# Shaping a minibinder against a DUF3027 domain-containing protein

The target was a DUF3027 domain-containing protein from Actinomadura, or possibly one domain of it.

Target sequence: MSFAAPRHARTTADEPMPTGERRSFLNELDAAVRRHGGMSCGVVPREGSPVLLVINAEVPRRSVEVSADFVDRCWWFTWAESGATIGTVDDVDGVADVVGRAVGVQRWVRP

Starting binder: SIRAFLYLFLRLLEYLILDVKSPKKRKMYKEIYNELSKEASSPEESAEALKRKLKKAIEKLKEFGVEVSFEKEKDGYPNLNVKIEDDQ

A model of the two together, with the target as the first chain:
Amino acid sequence: MSFAAPRHARTTADEPMPTGERRSFLNELDAAVRRHGGMSCGVVPREGSPVLLVINAEVPRRSVEVSADFVDRCWWFTWAESGATIGTVDDVDGVADVVGRAVGVQRWVRP
Amino acid sequence: SIRAFLYLFLRLLEYLILDVKSPKKRKMYKEIYNELSKEASSPEESAEALKRKLKKAIEKLKEFGVEVSFEKEKDGYPNLNVKIEDDQ
Repeated sequence: MSFAAPRHARTTADEPMPTGERRSFLNELDAAVRRHGGMSCGVVPREGSPVLLVINAEVPRRSVEVSADFVDRCWWFTWAESGATIGTVDDVDGVADVVGRAVGVQRWVRP
Repeated sequence: SIRAFLYLFLRLLEYLILDVKSPKKRKMYKEIYNELSKEASSPEESAEALKRKLKKAIEKLKEFGVEVSFEKEKDGYPNLNVKIEDDQ
């Protein structure tokens, strides 16, 4: 057994998928979204599973929901609506950039 | 802004209303939702009055096993943290 692989979920045949890891990944993305700027967000329950709800802070009707799913032996951030993958959980800042574009943040991210 | 948090909070309430099994809790969530959704469609209330209404709603949710918090409101965007107790 190896702990060298980052962010890989440890899958066991006897255990249900750990929801704590899903929440932890979404918490990391939440932090990255806040650093990106122009957005407000929160991890909320949806049908018993956590999702990251993200809105454009200036245009709140512009919103998306992000989930974290185990796909092909790794964890990915996915669009909750479609299930389509956005990026792996190792690329938190890249996913935050995509999310920002999706909700229409057009401003520079730093002065 | 406080209004961005209001939208996040209303979205949370929508999910709670759809998922909750207790009719008593659902009624309480709907009452809070209806009260606050008026604020989303009309910017008549001051930011301070809205903040007070949100704090009261947050305390009410806590009585029913739903803990909601938000972080620093100055210089940062509000974020929503939610913790729901199973036995409510």

Every structure and every effect on binding described here was predicted by computation, not measured.

## The first helix and the pairing strand

Variant 1 made the replacements Tyr7→Ile, Leu8→Trp and Leu80→Trp in the starting binder. On its first helix, Tyr7 had rested on target Pro60, and Leu8 on target Ser40, Cys41, Leu53 and Ile55. On its second strand, Leu80 had paired with target Cys41 through a backbone hydrogen bond. The combination was predicted to be very harmful, so the starting design remained the current lead. The variant could not be placed reliably on the target, perhaps because the bulky tryptophans kept the backbones apart.

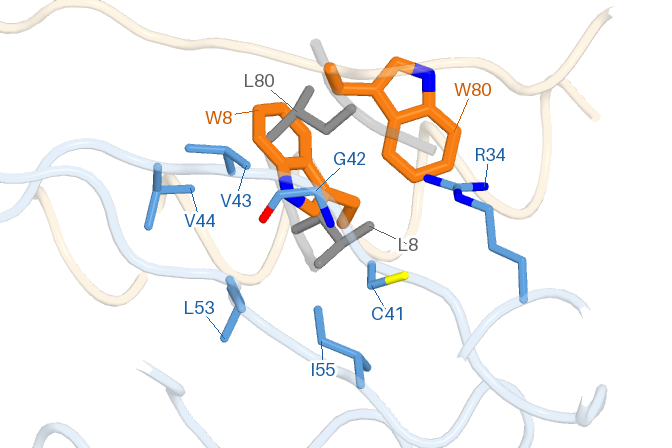
Leu8→Trp and Leu80→Trp are shown with old side chains in gray, new ones in orange, and target residues, including Cys41, Leu53 and Ile55, in blue. Only one of the repeated predictions is pictured each time, with dashes for its possible hydrogen bonds; only those that persist from model to model count as bonds in the text.

Variant 2 changed the pairing strand with Pro78→Ala, Asn79→His and Leu80→Ile. Pro78 had only grazed target Ser40 and Cys41, Asn79 had leaned on target Arg34, and Leu80 had supplied the backbone bond to Cys41. This set was predicted to be helpful, and all three replacements were carried forward. The Ala78 backbone now hydrogen-bonded to Ser40, His79 spread over Arg34, Ser40 and Cys41 and bonded to the Cys41 backbone, and Ile80 added contact with target Gly42. Proline lacks a backbone NH and isoleucine favors extended conformations, so the strand probably became a better pairing partner.

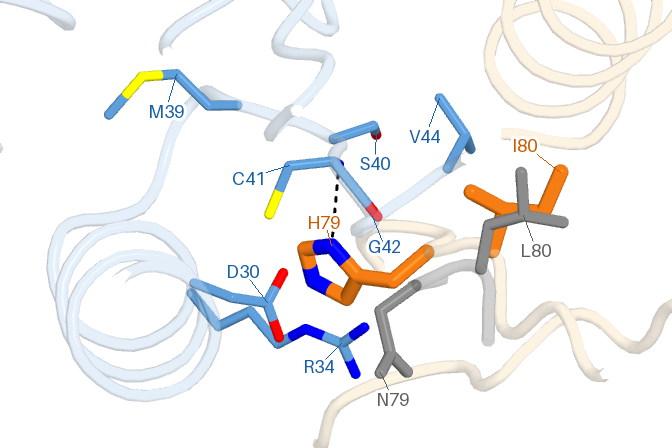
Asn79→His and Leu80→Ile appear beside target Arg34, Ser40, Cys41 and Gly42.

Variant 3 combined Leu12→Ile with the reversion Ile80→Leu. Leu12, on the first helix, had touched target Val44 and Pro45, while Ile80 had met target Cys41 and Gly42. The pair was predicted to be strongly harmful and was dropped. No dependable bound arrangement emerged. Isoleucine branches close to the backbone and suits strands, whereas leucine suits helices, so each may have landed in its less favorable setting.

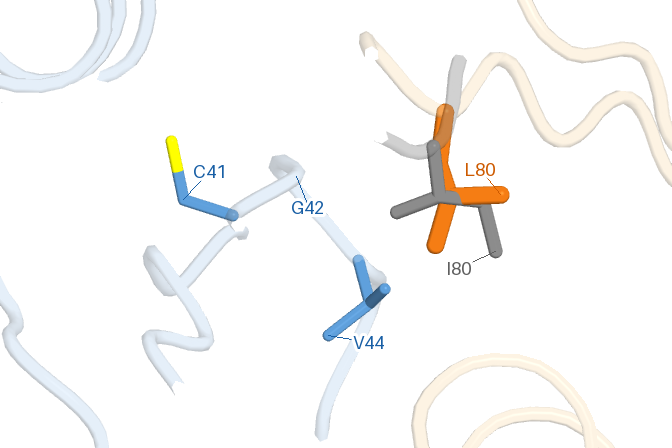
Ile80→Leu is drawn with target Cys41, Gly42 and Val44.

Variant 4 carried Glu73→Lys, Ala78→Phe and His79→Tyr. Glu73, on the binder's first strand, had formed a salt bridge with target Arg34. Ala78 had bonded to target Ser40, and His79 had engaged target Arg34, Ser40 and Cys41. Predicted to be very harmful, these replacements were discarded. Phe78 kept its backbone bond, but Lys73 found no lasting partner, and Tyr79 lacked the hydrogen bond to Cys41. Placing a positive charge near an arginine plausibly contributed.

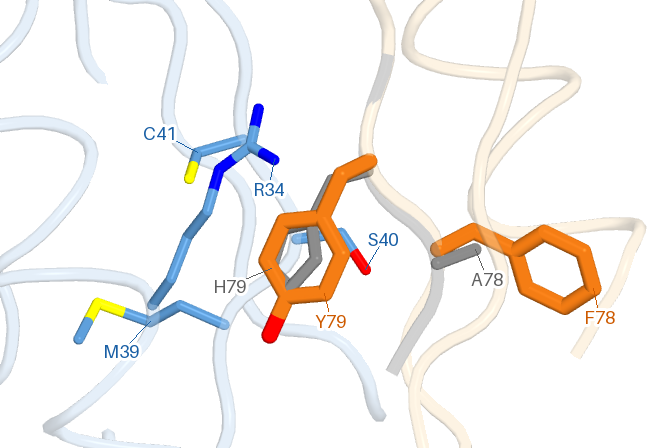
His79→Tyr and Ala78→Phe are shown near target Arg34, Met39, Ser40 and Cys41.

Variant 5 introduced Arg11→Gln on the first helix and Asn81→Ser and Val82→Leu on the pairing strand. Arg11 had lain against target Leu53, with a hydrogen bond to target Ser63 and a salt bridge to target Glu65. Asn81 had bonded to target Arg34, and Val82 had brushed target Val43, Val44 and Pro45. The predicted effect was severely harmful, and the current lead stood. The binder's placement became uncertain, leaving no contacts to explain the result, though the shorter glutamine and serine may have fallen short of their polar partners.

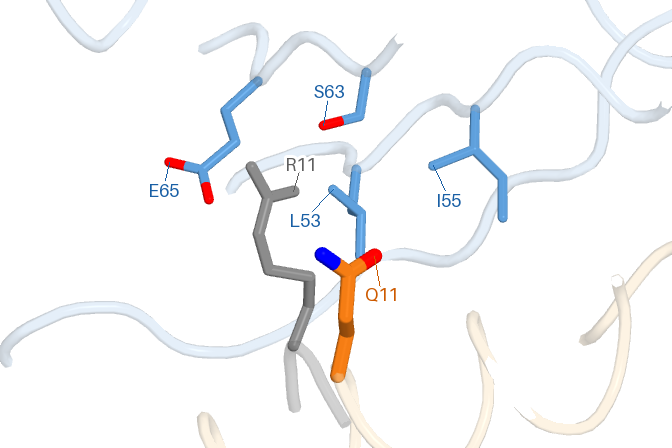
Arg11→Gln appears with target Leu53, Ile55, Ser63 and Glu65.

Variant 6 paired Leu8→Phe with Tyr77→Leu. Leu8 had sat among target Ser40, Cys41, Leu53 and Ile55, and Tyr77, on the pairing strand, had covered target Gly37, Gly38 and Ala57. Together they were predicted to be highly harmful, and neither was kept. Phe8 reached target Gly42 and Val44, but Leu77 retained only Gly37, and binder Ile80 lost both its backbone bond to Cys41 and its contact with Gly42. The larger ring may have gained its contacts by displacing the strand.

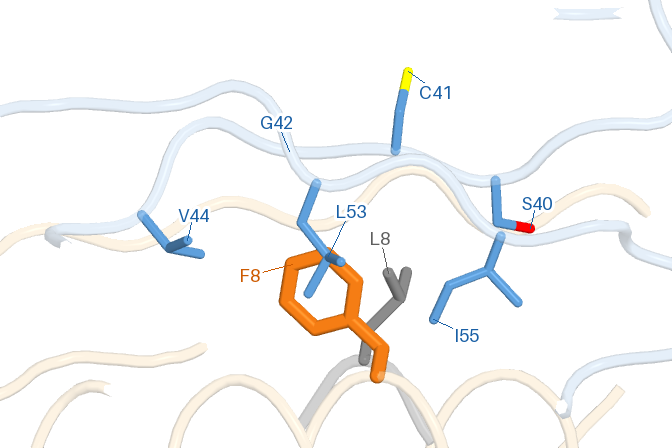
Leu8→Phe is shown among target Cys41, Gly42, Val44, Leu53 and Ile55.

## The flanks of the paired strands

Variant 7 made the replacements Tyr15→Trp, Ala40→Gly and Glu73→Gln. Tyr15, on the first helix, had touched target Val44 and Arg46 and hydrogen-bonded to target Glu65. Ala40, on the second helix, had skimmed target Arg61, and Glu73 had paired with target Arg34. This variant was predicted to be harmful and was set aside. Trp15 reached target Val51, Leu53 and Ala80 but made no hydrogen bond to Glu65, and Gln73 touched Arg34 without a salt bridge. Binder Arg11 and Asp19 also lost hydrogen bonds. The extra nonpolar contact apparently did not repay the polar losses, and glycine may have loosened its helix.

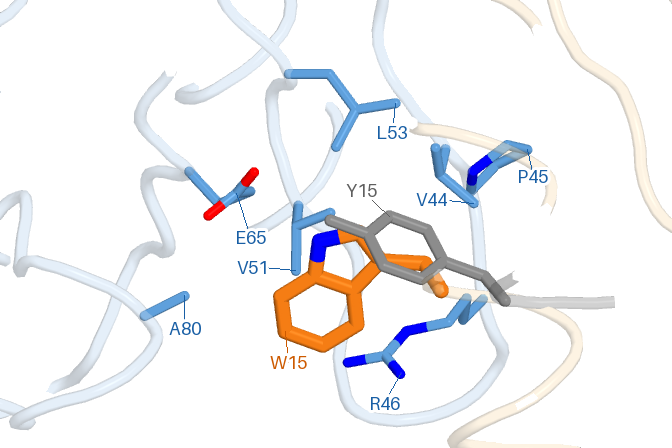
Tyr15→Trp is drawn against target Val44, Arg46, Val51, Leu53 and Glu65.

Variant 8 joined Phe64→Tyr to Tyr77→Thr. Phe64, on the third helix, had no persistent contact with the target, while Tyr77 had lain over target Gly37, Gly38 and Ala57. The pair was predicted to be helpful, and this variant became the current lead. Thr77 kept Gly38 and Ala57, touched target Met39 and hydrogen-bonded to its backbone. Nearby, binder Asp75 gained a bond to the Gly38 backbone. A small, polar, strand-favoring residue likely let this end of the strand approach more closely, although an indirect contribution from Tyr64 could not be excluded.

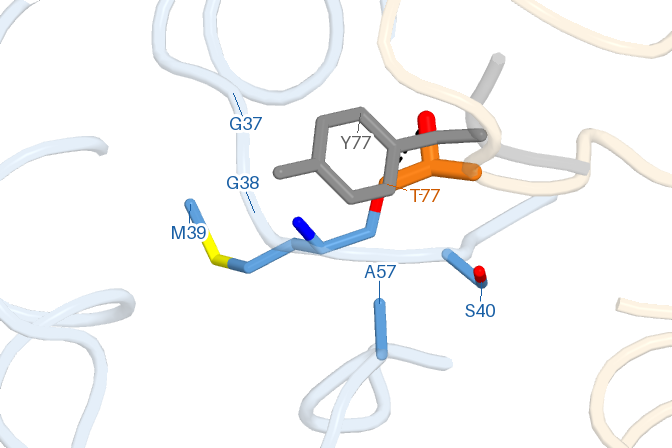
Tyr77→Thr appears beside target Gly37, Gly38, Met39 and Ala57.

Variant 9 tested Glu71→Arg with Ile80→Leu. Glu71, on the first strand, had formed a salt bridge with target Arg34, and Ile80 had bonded to target Cys41 while touching target Gly42. The change was predicted to be harmful, so both old residues stayed. Arg71 made no stable contact, Leu80 kept the backbone bond but left Gly42, and binder His79 lost its hold on target Asp30. Charge repulsion and a poorer strand fit were both plausible causes.

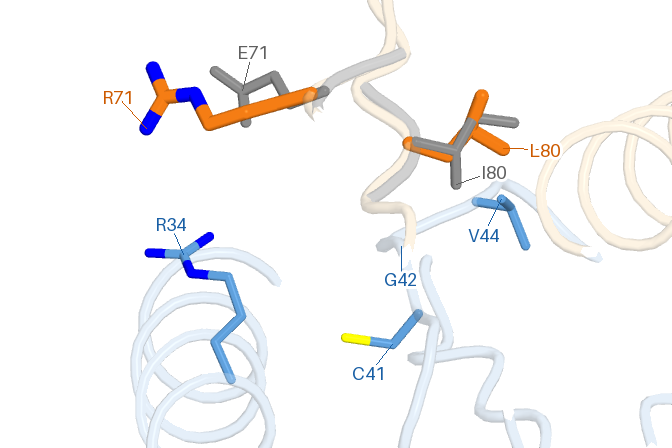
Ile80→Leu and Glu71→Arg are shown with target Arg34, Cys41, Gly42 and Val44.

## The nonpolar patch around target Leu53 and Val44

Variant 10 comprised Leu8→Phe, Thr77→Ala and Ala78→Lys. Leu8 had contacted target Ser40, Leu53 and Ile55, Thr77 had hydrogen-bonded to target Met39, and the Ala78 backbone had bonded to target Ser40 and Cys41. The trio was predicted to be very harmful and went no further. Phe8 again spread onto target Gly42 and Val44, while Ala77 and Lys78 made only glancing contact. Binder Glu71 lost its salt bridge and Asp75 its hydrogen bond. Both Phe8 variants thus showed a loosened strand, which suggested crowding, but both had also altered position 77.

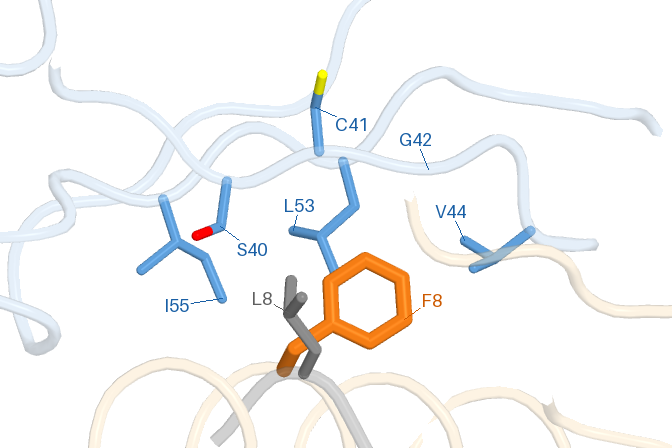
Leu8→Phe is drawn with target Ser40, Cys41, Gly42, Val44, Leu53 and Ile55.

Variant 11 brought together Leu8→Val, Ile80→Met and Ile84→Val. Leu8 had touched target Ser40, Leu53 and Ile55, Ile80 had met target Cys41 and Gly42, and Ile84, further along the strand, had rested on target Pro45. These replacements were predicted to be harmless, with no real gain, and the current lead was retained. Val8 touched only Ser40, Met80 kept just the backbone bond, and Val84 still reached Pro45. The salt bridge from binder Arg11 to target Glu65 disappeared. Some side-chain contacts were seemingly dispensable while the strands stayed paired.

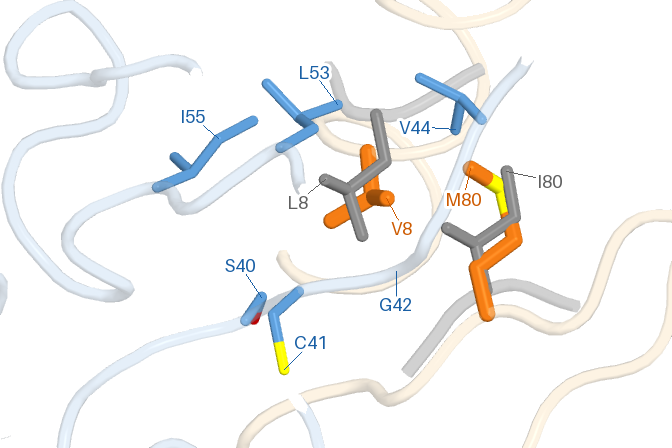
Leu8→Val and Ile80→Met appear near target Ser40, Cys41, Gly42, Leu53 and Ile55.

Variant 12 altered the first helix through Leu12→Phe, Tyr15→Met and Leu18→Ala. Leu12 had contacted target Val44 and Pro45, Tyr15 had engaged target Val44, Arg46 and Glu65, and Leu18 had no regular partner. The outcome was predicted to be helpful, and all three entered the current lead. Phe12 sat on Val44, Ala18 grazed Arg46, and Met15 gave up the hydrogen bond to Glu65 but added target Leu53. Binder Arg11 reached target Ile55, and binder Asp19 gained a salt bridge to Arg46, though it lost its bond to the backbone of target Glu47 and lay near that residue's like charge. Flexible methionine may have helped the helix settle, but no single replacement could be credited.

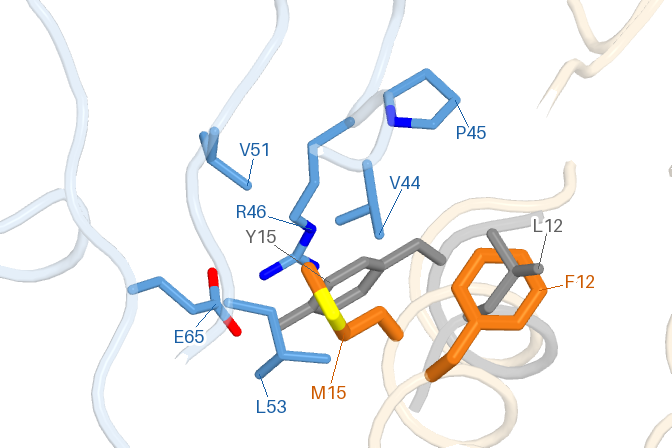
Tyr15→Met and Leu12→Phe are shown against target Val44, Pro45, Arg46, Leu53 and Glu65.

## The outer helices and the edges of the site

Variant 13 made Met28→Val in the second helix, Ser46→Lys in a loop and Lys60→Ile in the third helix. None of these binder residues had consistently touched the target. The set was predicted to be essentially neutral and was not adopted. The new side chains also stayed off the interface, which probably explained the result, although binder Asp19 regained its bond to the backbone of target Glu47.

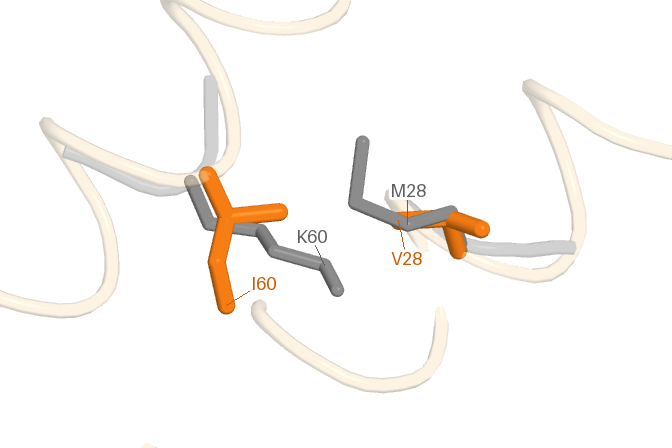
Met28→Val and Lys60→Ile are shown with no target residue close enough to draw.

Variant 14 contained Phe12→Met, Ala78→Arg and His79→Glu. Phe12 had rested on target Val44, and Ala78 had bonded to target Ser40 and Cys41. His79 had touched target Arg34 and Cys41 and hydrogen-bonded to target Asp30. The variant was predicted to be severely harmful and was rejected. No trustworthy complex was obtained. Glutamate may have been repelled by Asp30, and arginine may have been too large for position 78.

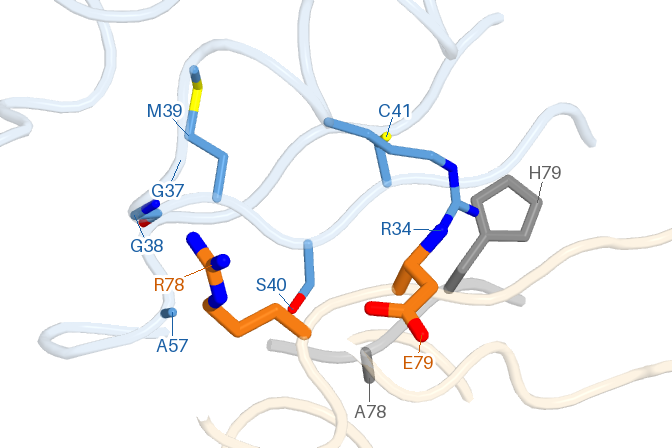
His79→Glu and Ala78→Arg appear with target Arg34, Met39, Ser40, Cys41 and Ala57.

Variant 15 combined Met15→Phe, Asp19→Glu and Asp75→Tyr. Met15 had lain across target Val44, Arg46, Leu53 and Glu65, Asp19 had paired with Arg46 beside target Glu47, and the loop residue Asp75 had bonded to target Gly38. The predicted effect was strongly harmful, leaving the current lead in place. Phe15 exchanged Leu53 for target Val51, and Glu19 preserved the salt bridge. Tyr75 lost the Gly38 bond and merely brushed target Trp108, while binder Val82 came off Val44. Losses at both ends of the pairing strand may have mattered most.

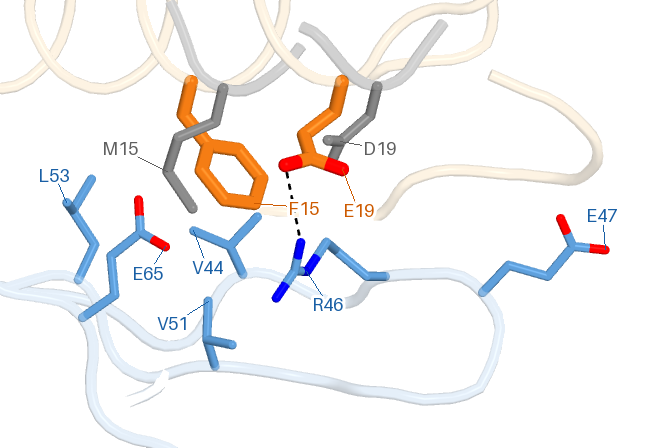
Met15→Phe and Asp19→Glu are drawn beside target Val44, Arg46, Glu47, Val51 and Leu53.

Variant 16 paired Lys72→Glu with Ile84→Val. Lys72, on the first strand, had no sustained target contact, and Ile84 had touched target Pro45. The pair was predicted to be harmless but no improvement, and it was not carried forward. Glu72 stayed clear of the target, Val84 still met Pro45, and binder Asp19 bonded to the backbone of target Glu47. A smaller branched side chain appeared sufficient at position 84.

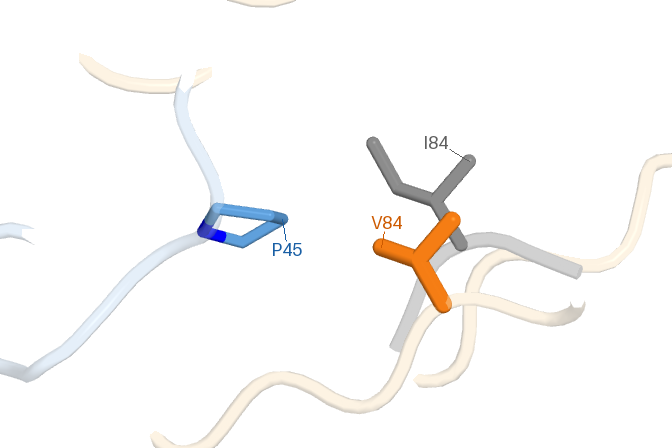
Ile84→Val is shown next to target Pro45.

## The whole interface

The best design was variant 12, which was predicted to bind far better than the starting binder. It had accumulated Leu12→Phe, Tyr15→Met, Leu18→Ala, Phe64→Tyr, Tyr77→Thr, Pro78→Ala, Asn79→His and Leu80→Ile.

Final binder: SIRAFLYLFLRFLEMLIADVKSPKKRKMYKEIYNELSKEASSPEESAEALKRKLKKAIEKLKEYGVEVSFEKEKDGTAHINVKIEDDQ

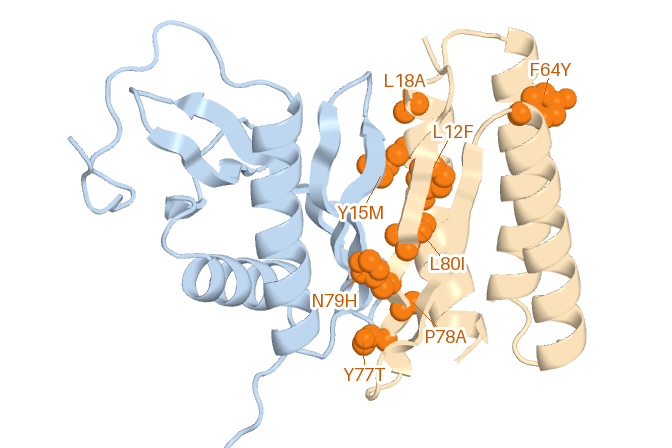
The final complex is shown with the target in pale blue, the binder in pale orange and the side chains that differ from the start as orange spheres.

The predictions favored a binder strand running closely along target Met39 to Gly42. This went with a small hydrogen-bonding threonine at binder position 77, a compact alanine at 78, a histidine at 79 reaching target Asp30, and a branched isoleucine at 80. Acidic binder residues secured the flanks: Glu71 and Glu73 at target Arg34, Asp75 at the backbone of target Gly38, and Asp19 at target Arg46.

On the binder's first helix, the predictions favored a modest aliphatic residue at position 8, with Arg11, Phe12 and flexible Met15 helping to cover target Val44, Leu53 and Ile55. Either isoleucine or valine served at binder position 84.

Because replacements came in groups, these preferences remained inferences. On that footing, the predictions argued against aromatic bulk at binder position 8, large side chains at 78, positive charge at 71 or 73, negative charge at 79, and any added packing that came at the expense of the strand's backbone hydrogen bonds.